Designing a minibinder against a calcineurin-like phosphoesterase domain

A lone tyrosine, carried on a loop, stands out among the lysines, arginines and nonpolar side chains of this site. The target is a calcineurin-like phosphoesterase domain-containing protein from a Bacteroidota bacterium, and the binder is a 63-residue helical miniprotein. All structures and binding effects described here are computed, not measured.

Target sequence: MEFKNLVAVIGDIHGCYYTLSALYEKIINYTSEIYSVGDLIDRGNYSKDVIEFCIEFNIKPVLGNHEFMLLDVLEKPNQSKLDLHFRNGGMKTANSYFKLTDESKLEEYREALNNANHFKFLKSLPYFIELETVMISHAGFHSYYDTEKIIWSRDKPPKLNKLQIFGHTPLKSPLHKKNYFLNIDTGAVYNQKLTAVIIDLDTGKIIDFISIETKFIDIT

Starting binder: MDLSDAQQIYDDVQDDVSEEAKATMREFLDQYEAILVGGAETPEGKKKHKALSKEFRAFLKTL

Structure prediction before any mutation:
Amino acid sequence: MEFKNLVAVIGDIHGCYYTLSALYEKIINYTSEIYSVGDLIDRGNYSKDVIEFCIEFNIKPVLGNHEFMLLDVLEKPNQSKLDLHFRNGGMKTANSYFKLTDESKLEEYREALNNANHFKFLKSLPYFIELETVMISHAGFHSYYDTEKIIWSRDKPPKLNKLQIFGHTPLKSPLHKKNYFLNIDTGAVYNQKLTAVIIDLDTGKIIDFISIETKFIDIT
Amino acid sequence: MDLSDAQQIYDDVQDDVSEEAKATMREFLDQYEAILVGGAETPEGKKKHKALSKEFRAFLKTL
Repeated sequence: MEFKNLVAVIGDIHGCYYTLSALYEKIINYTSEIYSVGDLIDRGNYSKDVIEFCIEFNIKPVLGNHEFMLLDVLEKPNQSKLDLHFRNGGMKTANSYFKLTDESKLEEYREALNNANHFKFLKSLPYFIELETVMISHAGFHSYYDTEKIIWSRDKPPKLNKLQIFGHTPLKSPLHKKNYFLNIDTGAVYNQKLTAVIIDLDTGKIIDFISIETKFIDIT
Repeated sequence: MDLSDAQQIYDDVQDDVSEEAKATMREFLDQYEAILVGGAETPEGKKKHKALSKEFRAFLKTL
């Protein structure tokens, strides 16, 4: 059997750069067409390096709720948004760009992202990516108009005529409901594993799951 | 019972329960994830996990 049109979709990464790098080395044996369900940043140690890796190797993420929180606080700052970002592991993201001090300002954070071209990259992320036989979103495709549900929901999405691939809620292993959805968030930042699914894009069939157990350096 | 188990239960029942029950189940899922964030393998995390699972099972019996 020849697999001519393969794509890979990676679960929530959360700054687990060394785990991602190891996973990538296995993915490229199947395909260089690589997508992500979002949540590239926060909680893990290497959010900056994860973003750089996605840019360098043309990994195409959707927007996760963690990227939304960062963009929101940097574009329209207030204390509540900053607290939300930091409460959700955003301090680790800031620290991956520069050493925070008592004198650190939000402008320094924005400047660091701009100097790396990461702010533009993050702003470019779509809420969903529709491929021929699969739909990719962060938390399931709930509607074209309710972008909050697309990045925050824990509800199962409405059924589509395509397999939906998403993350957001960390699980011990992928949760596959045949002809409906696949949750590929296997809790990399929680010392579990980072998982990619390999899809035959012509048929929408799952060809393989590839996982790397979390590299301890990413979460210590 | 962990977050993975709880999410699977929610997926199986959410079409058959009230919106109020769904909101309560989402709160349980948030609490399970908060335990992961705080360190599920610590003594405190294990205690919280056991207590939360007891509460969740009790709630499920009311459905």

That tyrosine is the target's Y190. Binder helix 1 lies along target residues 154–156 and 169–177, while helix 2 reaches R43, R154, D155, P170 and Y190. Every swap is in the binder, and each round is compared with the working design, the strongest one up to that point.

Round 1. Claim: the Q14→H variant is predicted to bind better than the working design. Agree or disagree? Result: Disagree; it looks far worse. In helix 1, Q14 rests against the target's K156 and hydrogen-bonds to its backbone. With histidine there, no reliable complex emerges, so the contacts cannot explain the drop.

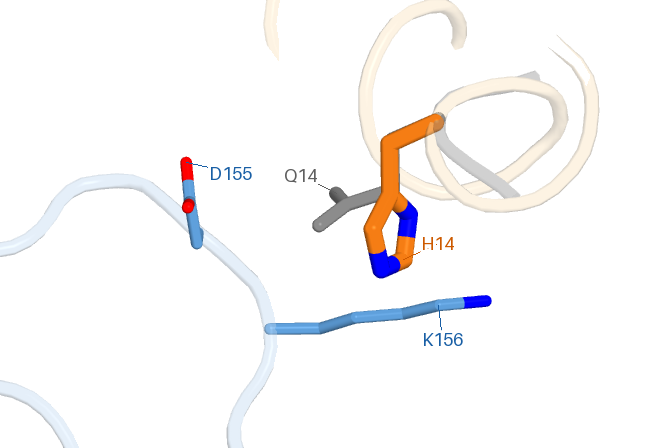
Q14→H overlaid on the earlier pose near D155 and K156, with the old side chain gray, the new one orange and target residues blue. Here and below, any dashes link polar atoms that lie close in one sampled model; the description keeps to bonds found in a majority of the models.

Round 2. Would D2→L/L3→Q/R26→M improve predicted binding? Result: Probably not; it looks far worse. The swaps remove the charges that pair D2 with target K172 and R26 with target D155, and put a polar group where L3 meets T169 and P170. The variant has no dependable placement, and any of these changes could be responsible.

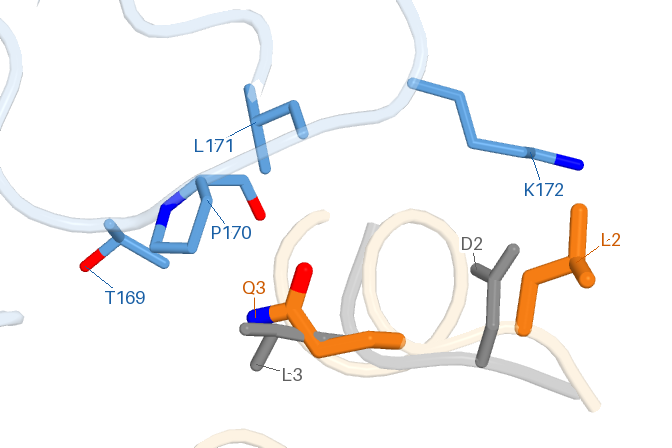
L3→Q and D2→L overlaid on the earlier pose, beside target T169, P170 and K172.

Round 3. True or false: Q7→Y/R26→E/D30→Q is predicted to bind less tightly than the working design. Result: True, by a wide margin. Q7 in helix 1 hydrogen-bonds to the target's R154 backbone, while R26 and D30 in helix 2 form salt bridges with D155 and R154. The variant's position is uncertain. An acidic E26 might repel D155, but no swap is isolated here.

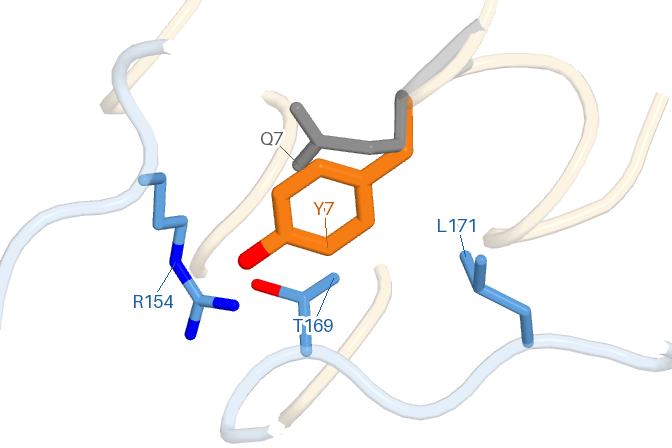
Q7→Y overlaid on the earlier pose, with target R154, T169 and L171.

Round 4. Is the predicted effect of L3→I/S4→R/D12→S on affinity enhancing, neutral or detrimental? Result: Strongly detrimental. In helix 1, L3 touches the target's T169 and P170, S4 hydrogen-bonds to the K172 backbone, and D12 pairs with K177. No trustworthy complex is found. Adding a bulky positive residue and removing an acid may both be unwelcome beside these lysines.

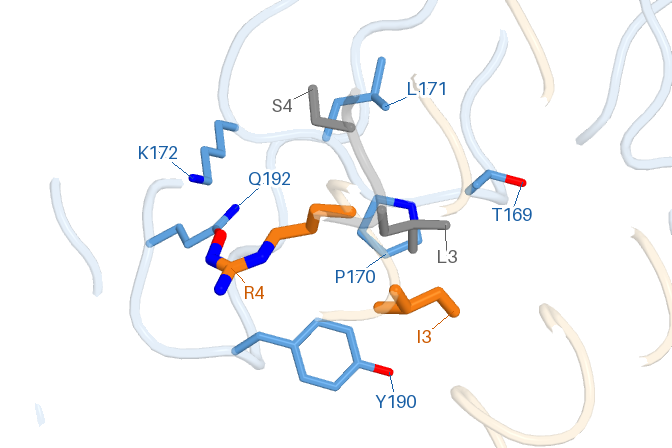
S4→R and L3→I near target T169, P170, L171 and K172.

Round 5. Does L3→F/R26→Q/L36→A leave computed binding increased, decreased or unchanged? Result: Greatly decreased. The swaps enlarge the side chain at target T169 and P170, remove the charge facing D155, and trim the helix 2 leucine that covers P170 and Y190. The model cannot place this variant with confidence, and the causes cannot be separated.

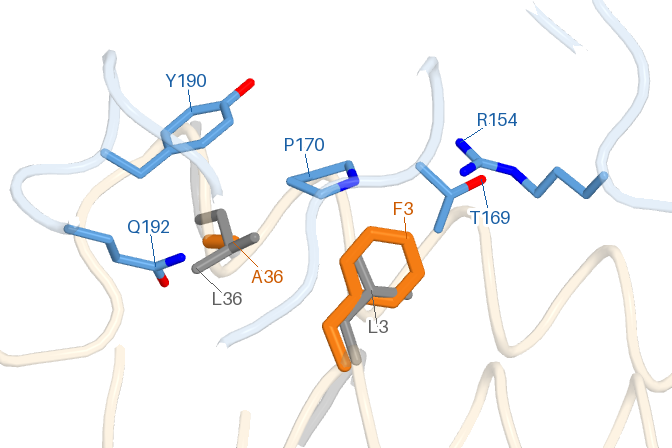
L3→F and L36→A overlaid on the earlier pose, near target T169, P170 and Y190.

Round 6. Is predicted binding enhanced by Q7→Y alone? Result: Yes, greatly, and this becomes the working design. Y7 gives up glutamine's hydrogen bond to the target's R154 backbone, keeps T169 and L171, and extends to L175. The ring probably covers this largely nonpolar patch better. Elsewhere, binder D11 gains a salt bridge with K177, and E33 a hydrogen bond to Y190. The loss in round 3 therefore seems to come from the accompanying helix 2 swaps.

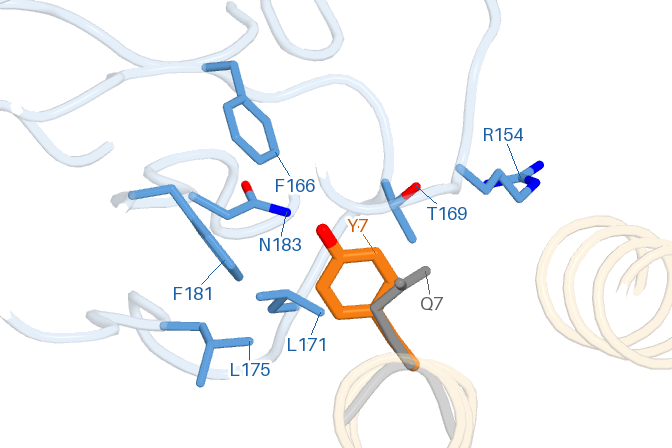
Q7→Y among target T169, L171, L175 and N183.

Round 7. Claim: Y10→N improves predicted binding. Agree or disagree? Result: Disagree; it looks worse. Y10 in helix 1 lies against the target's D155 and hydrogen-bonds to it, whereas N10 only grazes R154. Asparagine can form hydrogen bonds too, but it appears too short to make this one.

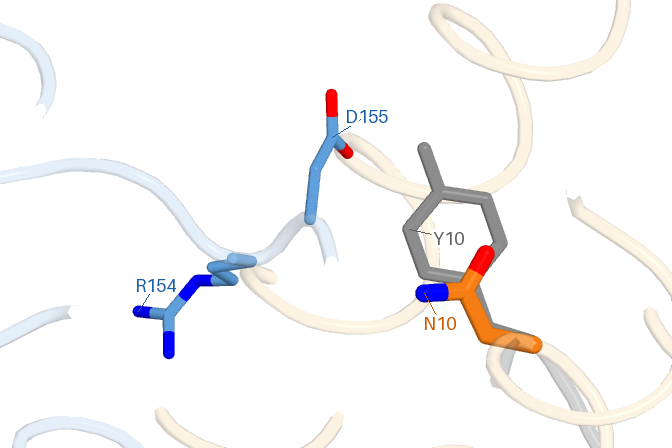
Y10→N beside target R154 and D155.

Round 8. Would L36→P make a better binder in the model? Result: Probably not; it looks far worse. L36 leans on the target's Y190, and the proline variant finds no convincing position. Proline lacks the backbone NH that a helix uses for hydrogen bonding, so it may distort helix 2 as well as remove a contact.

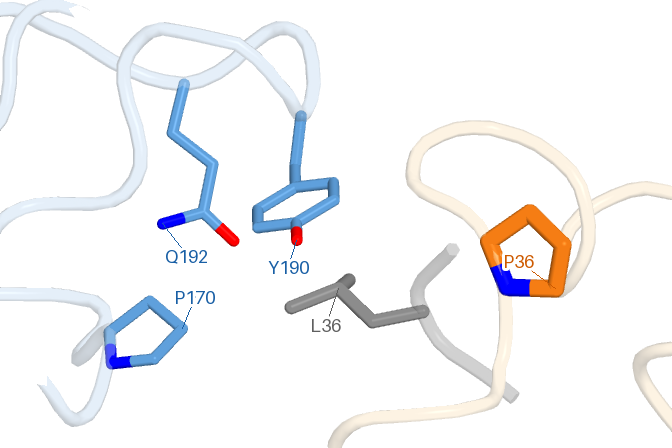
L36→P overlaid on the earlier pose, near target P170 and Y190.

Round 9. True or false: L36→Y/V37→A/A58→E weakens predicted binding. Result: True, and greatly. Y36 still meets the target's Y190, but A37 loses the hold that valine has on it, and binder Q8 comes away from L175. Position 58, in helix 3, makes no lasting target contact before or after. These modest changes do not clearly explain so large a drop.

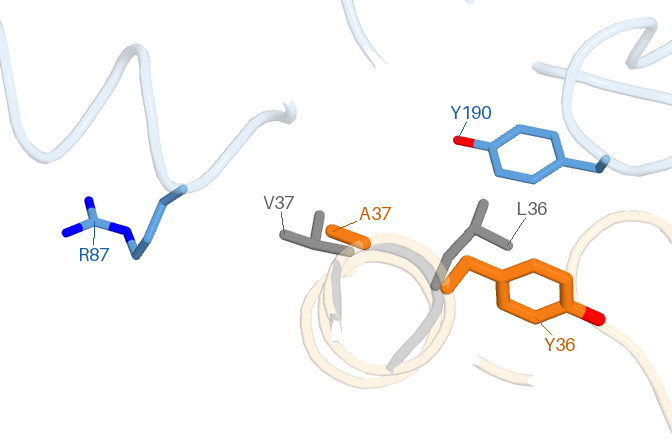
L36→Y and V37→A near target R87 and Y190, with the old binder overlaid on the new pose.

Round 10. Is Y7→I/Q14→L/E33→R enhancing, neutral or detrimental to predicted affinity? Result: Strongly detrimental. The swaps remove the ring over target L171 and L175, the amide beside K156, and the helix 2 acid that pairs with R43 and R154. No reliable pose results. R33 could be repelled by those arginines, though the other swaps may matter as much.

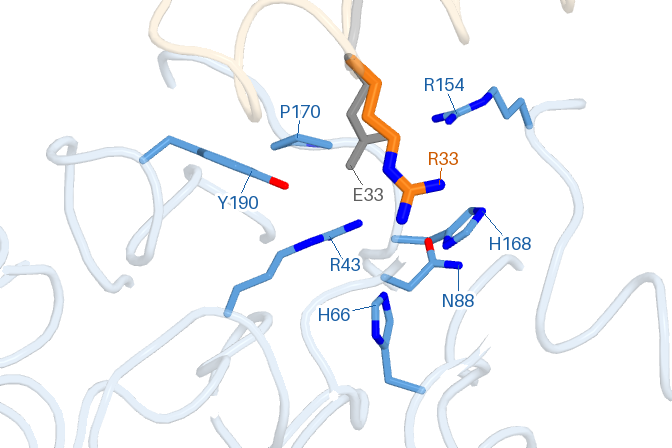
E33→R overlaid on the earlier pose, with target R43, R154, P170 and Y190.

Round 11. With D11→M/Q14→H/E33→F, is computed binding increased, decreased or unchanged? Result: Increased, and all three swaps enter the working design. M11 loses the salt bridge to target K177, keeps the backbone hydrogen bond to K156, and nestles against K156 and F181. H14 preserves glutamine's contacts with D155 and K156. F33 gives up the salt bridges to R43 and R154 and the hydrogen bond to Y190, and lies against P170 and Y190.

Nonpolar contact may outweigh the lost charge pairs, but no single swap can take the credit. Histidine 14, unfavorable in round 1, is tolerated in this new context.

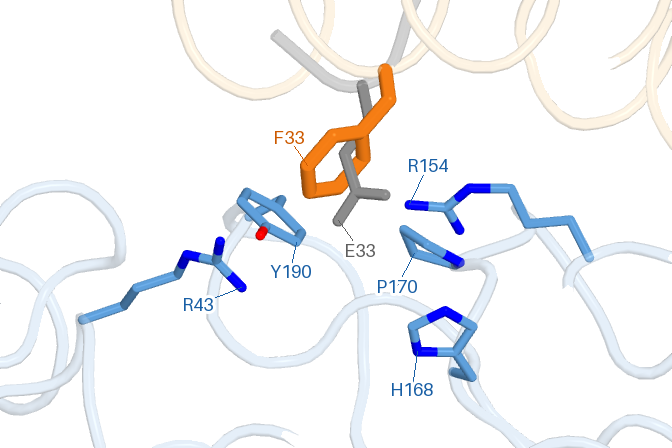
E33→F among target R43, R154, P170 and Y190.

Round 12. Does Q8→W enhance predicted binding? Result: No, it is greatly diminished. Q8 in helix 1 touches the target's L175, but the variant adopts a different pose, with W8 against K76 and N78. The large ring may not fit the original arrangement.

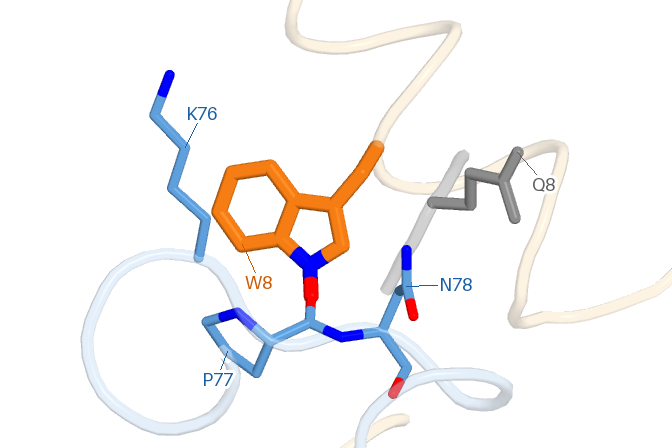
Q8→W near target K76, P77 and N78, with the old binder overlaid on the new pose.

Round 13. Claim: V37→A alone is predicted to bind better. Agree or disagree? Result: Disagree; it is about equal, and V37 stays. Valine sits against the target's Y190, while alanine only brushes it. This contact seems dispensable here, which points toward the other swaps in round 9, although the background differs.

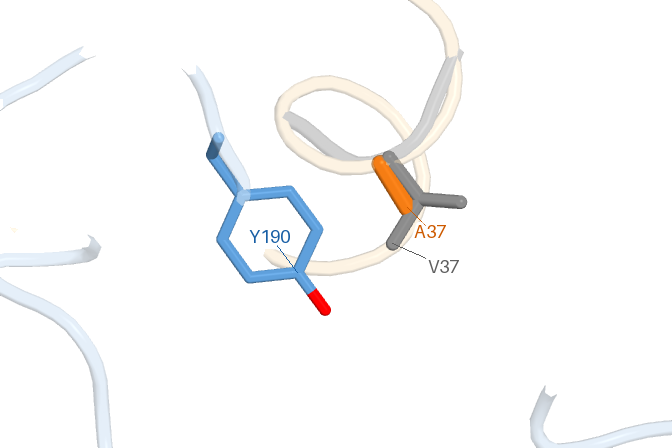
V37→A beside target Y190.

Round 14. Would M11→I improve predicted binding? Result: Probably not; it looks far worse. I11 still touches the target's K156 and F181, but the backbone hydrogen bond to K156 disappears, and binder Y10 no longer lies against D155. Isoleucine branches close to the backbone and may nudge helix 1 out of position.

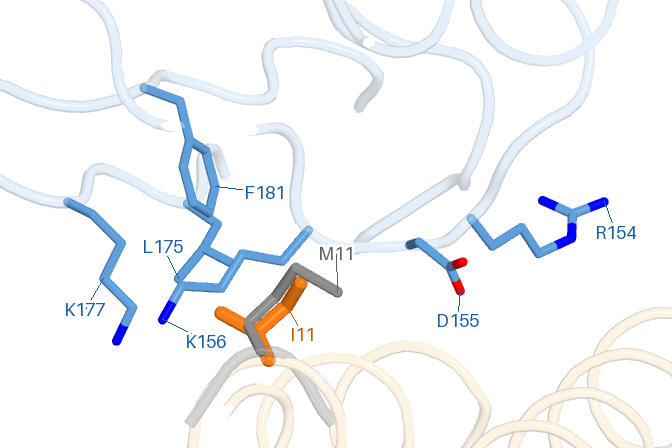
M11→I among target D155, K156 and F181.

Round 15. True or false: L3→Y/Y7→N/H14→Y is predicted to bind less tightly. Result: True, far less tightly. Y3 adds a hydrogen bond to target R154, and binder D2 gains contact with K172. However, N7 loses the contact with L175 and the hydrogen bond to N183 that Y7 makes in the working design, and Y14 lacks the bond to the K156 backbone. Binder Y10 loosens from D155, and L29 and D30 from R154. The losses are too widespread to assign to one swap.

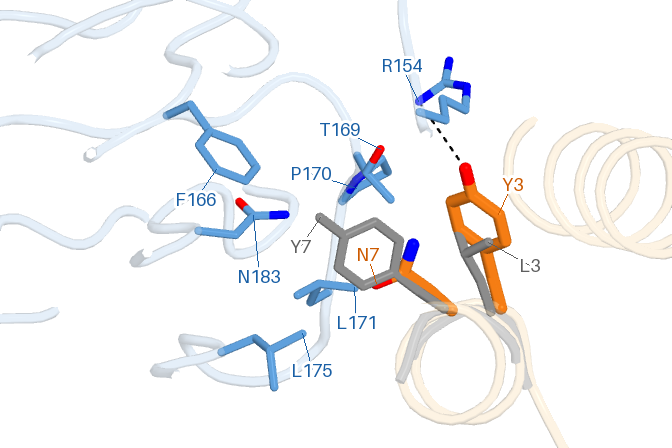
Y7→N and L3→Y near target R154, T169, P170, L175 and N183.

Round 16. Is the predicted effect of L3→K on affinity enhancing, neutral or detrimental? Result: Strongly detrimental. Leucine fits against the target's T169 and P170, while lysine hardly reaches them, and binder Y10 slips from D155. A flexible, charged side chain is probably a poor match for this uncharged patch.

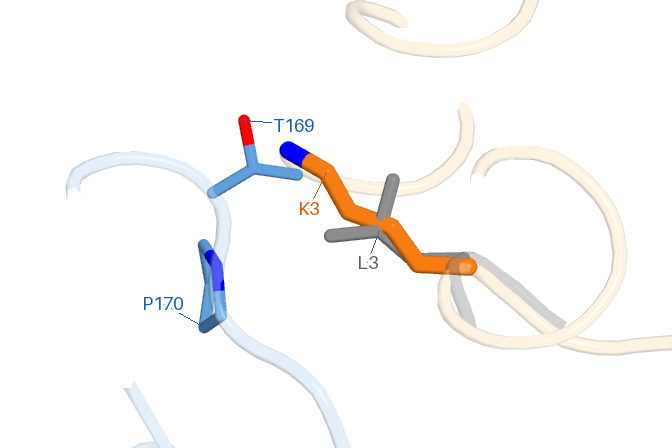
L3→K beside target T169 and P170.

Round 17. Does M11→E leave computed binding increased, decreased or unchanged? Result: Greatly decreased. M11 sits against the target's K156 and F181, and with glutamate no dependable complex forms. Losing nonpolar contact may contribute, but earlier designs accommodate aspartate here, so negative charge alone is not a full explanation.

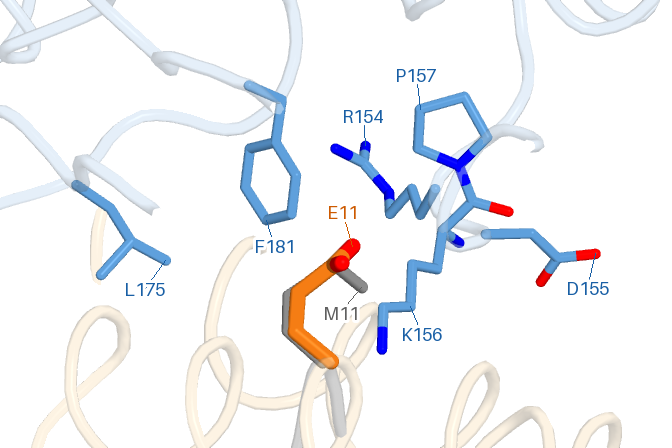
M11→E overlaid on the earlier pose, near target K156, L175 and F181.

Round 18. Is predicted binding enhanced by F33→L? Result: No, it is essentially unaltered, and F33 stays. Leucine keeps the contact with target P170 but loses Y190. An aromatic ring therefore seems unnecessary at this position.

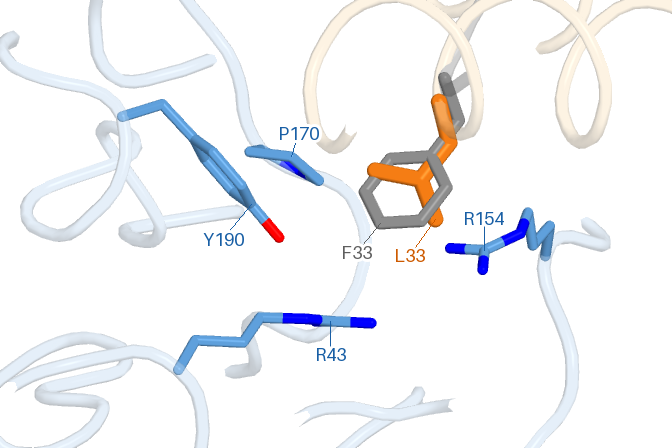
F33→L with target R43, R154, P170 and Y190.

The best design overall comes from round 11 and carries Q7→Y/D11→M/Q14→H/E33→F. It is predicted to bind far better than the starting binder, with a confidently modelled interface.

Final binder: MDLSDAYQIYMDVHDDVSEEAKATMREFLDQYFAILVGGAETPEGKKKHKALSKEFRAFLKTL

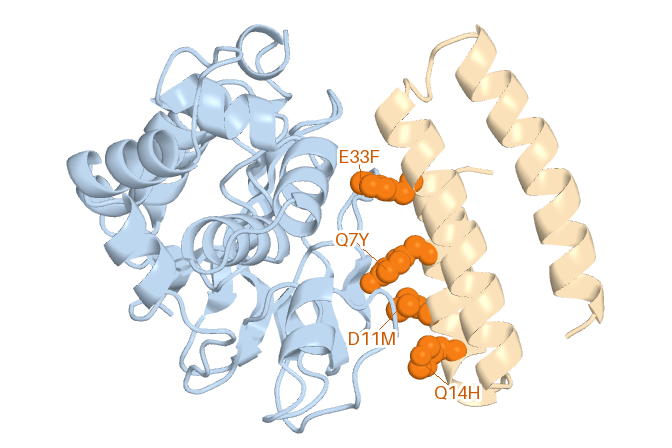
The final complex, with the target pale blue, the binder pale orange and side chains that differ from the start shown as orange spheres.

What does this target want from a binder? The predictions favor a closely fitted helix 1. The clearest gain is tyrosine at binder position 7, covering the target's T169, L171 and L175 and reaching N183. Leucine at 3 suits T169 and P170, tyrosine at 10 reaches D155, and flexible, unbranched methionine at 11 fits K156 and F181. Glutamine or histidine at 14 can bond to the K156 backbone, though histidine depends on context.

On helix 2, the predictions favor nonpolar cover for P170 and Y190, with phenylalanine or leucine at 33 and leucine at 36, while 37 can be valine or alanine. The best design also keeps complementary charges: binder D2 and E41 with target K172, D12 with K177, D15 with K156, R26 with D155, and D30 with R154. None of these pairs is tested alone.

The predictions disfavor lysine at 3, tryptophan at 8, asparagine at 10, isoleucine or glutamate at 11, and proline at 36. Every combination that replaces R26 also fares poorly in the model, so that arginine is best kept.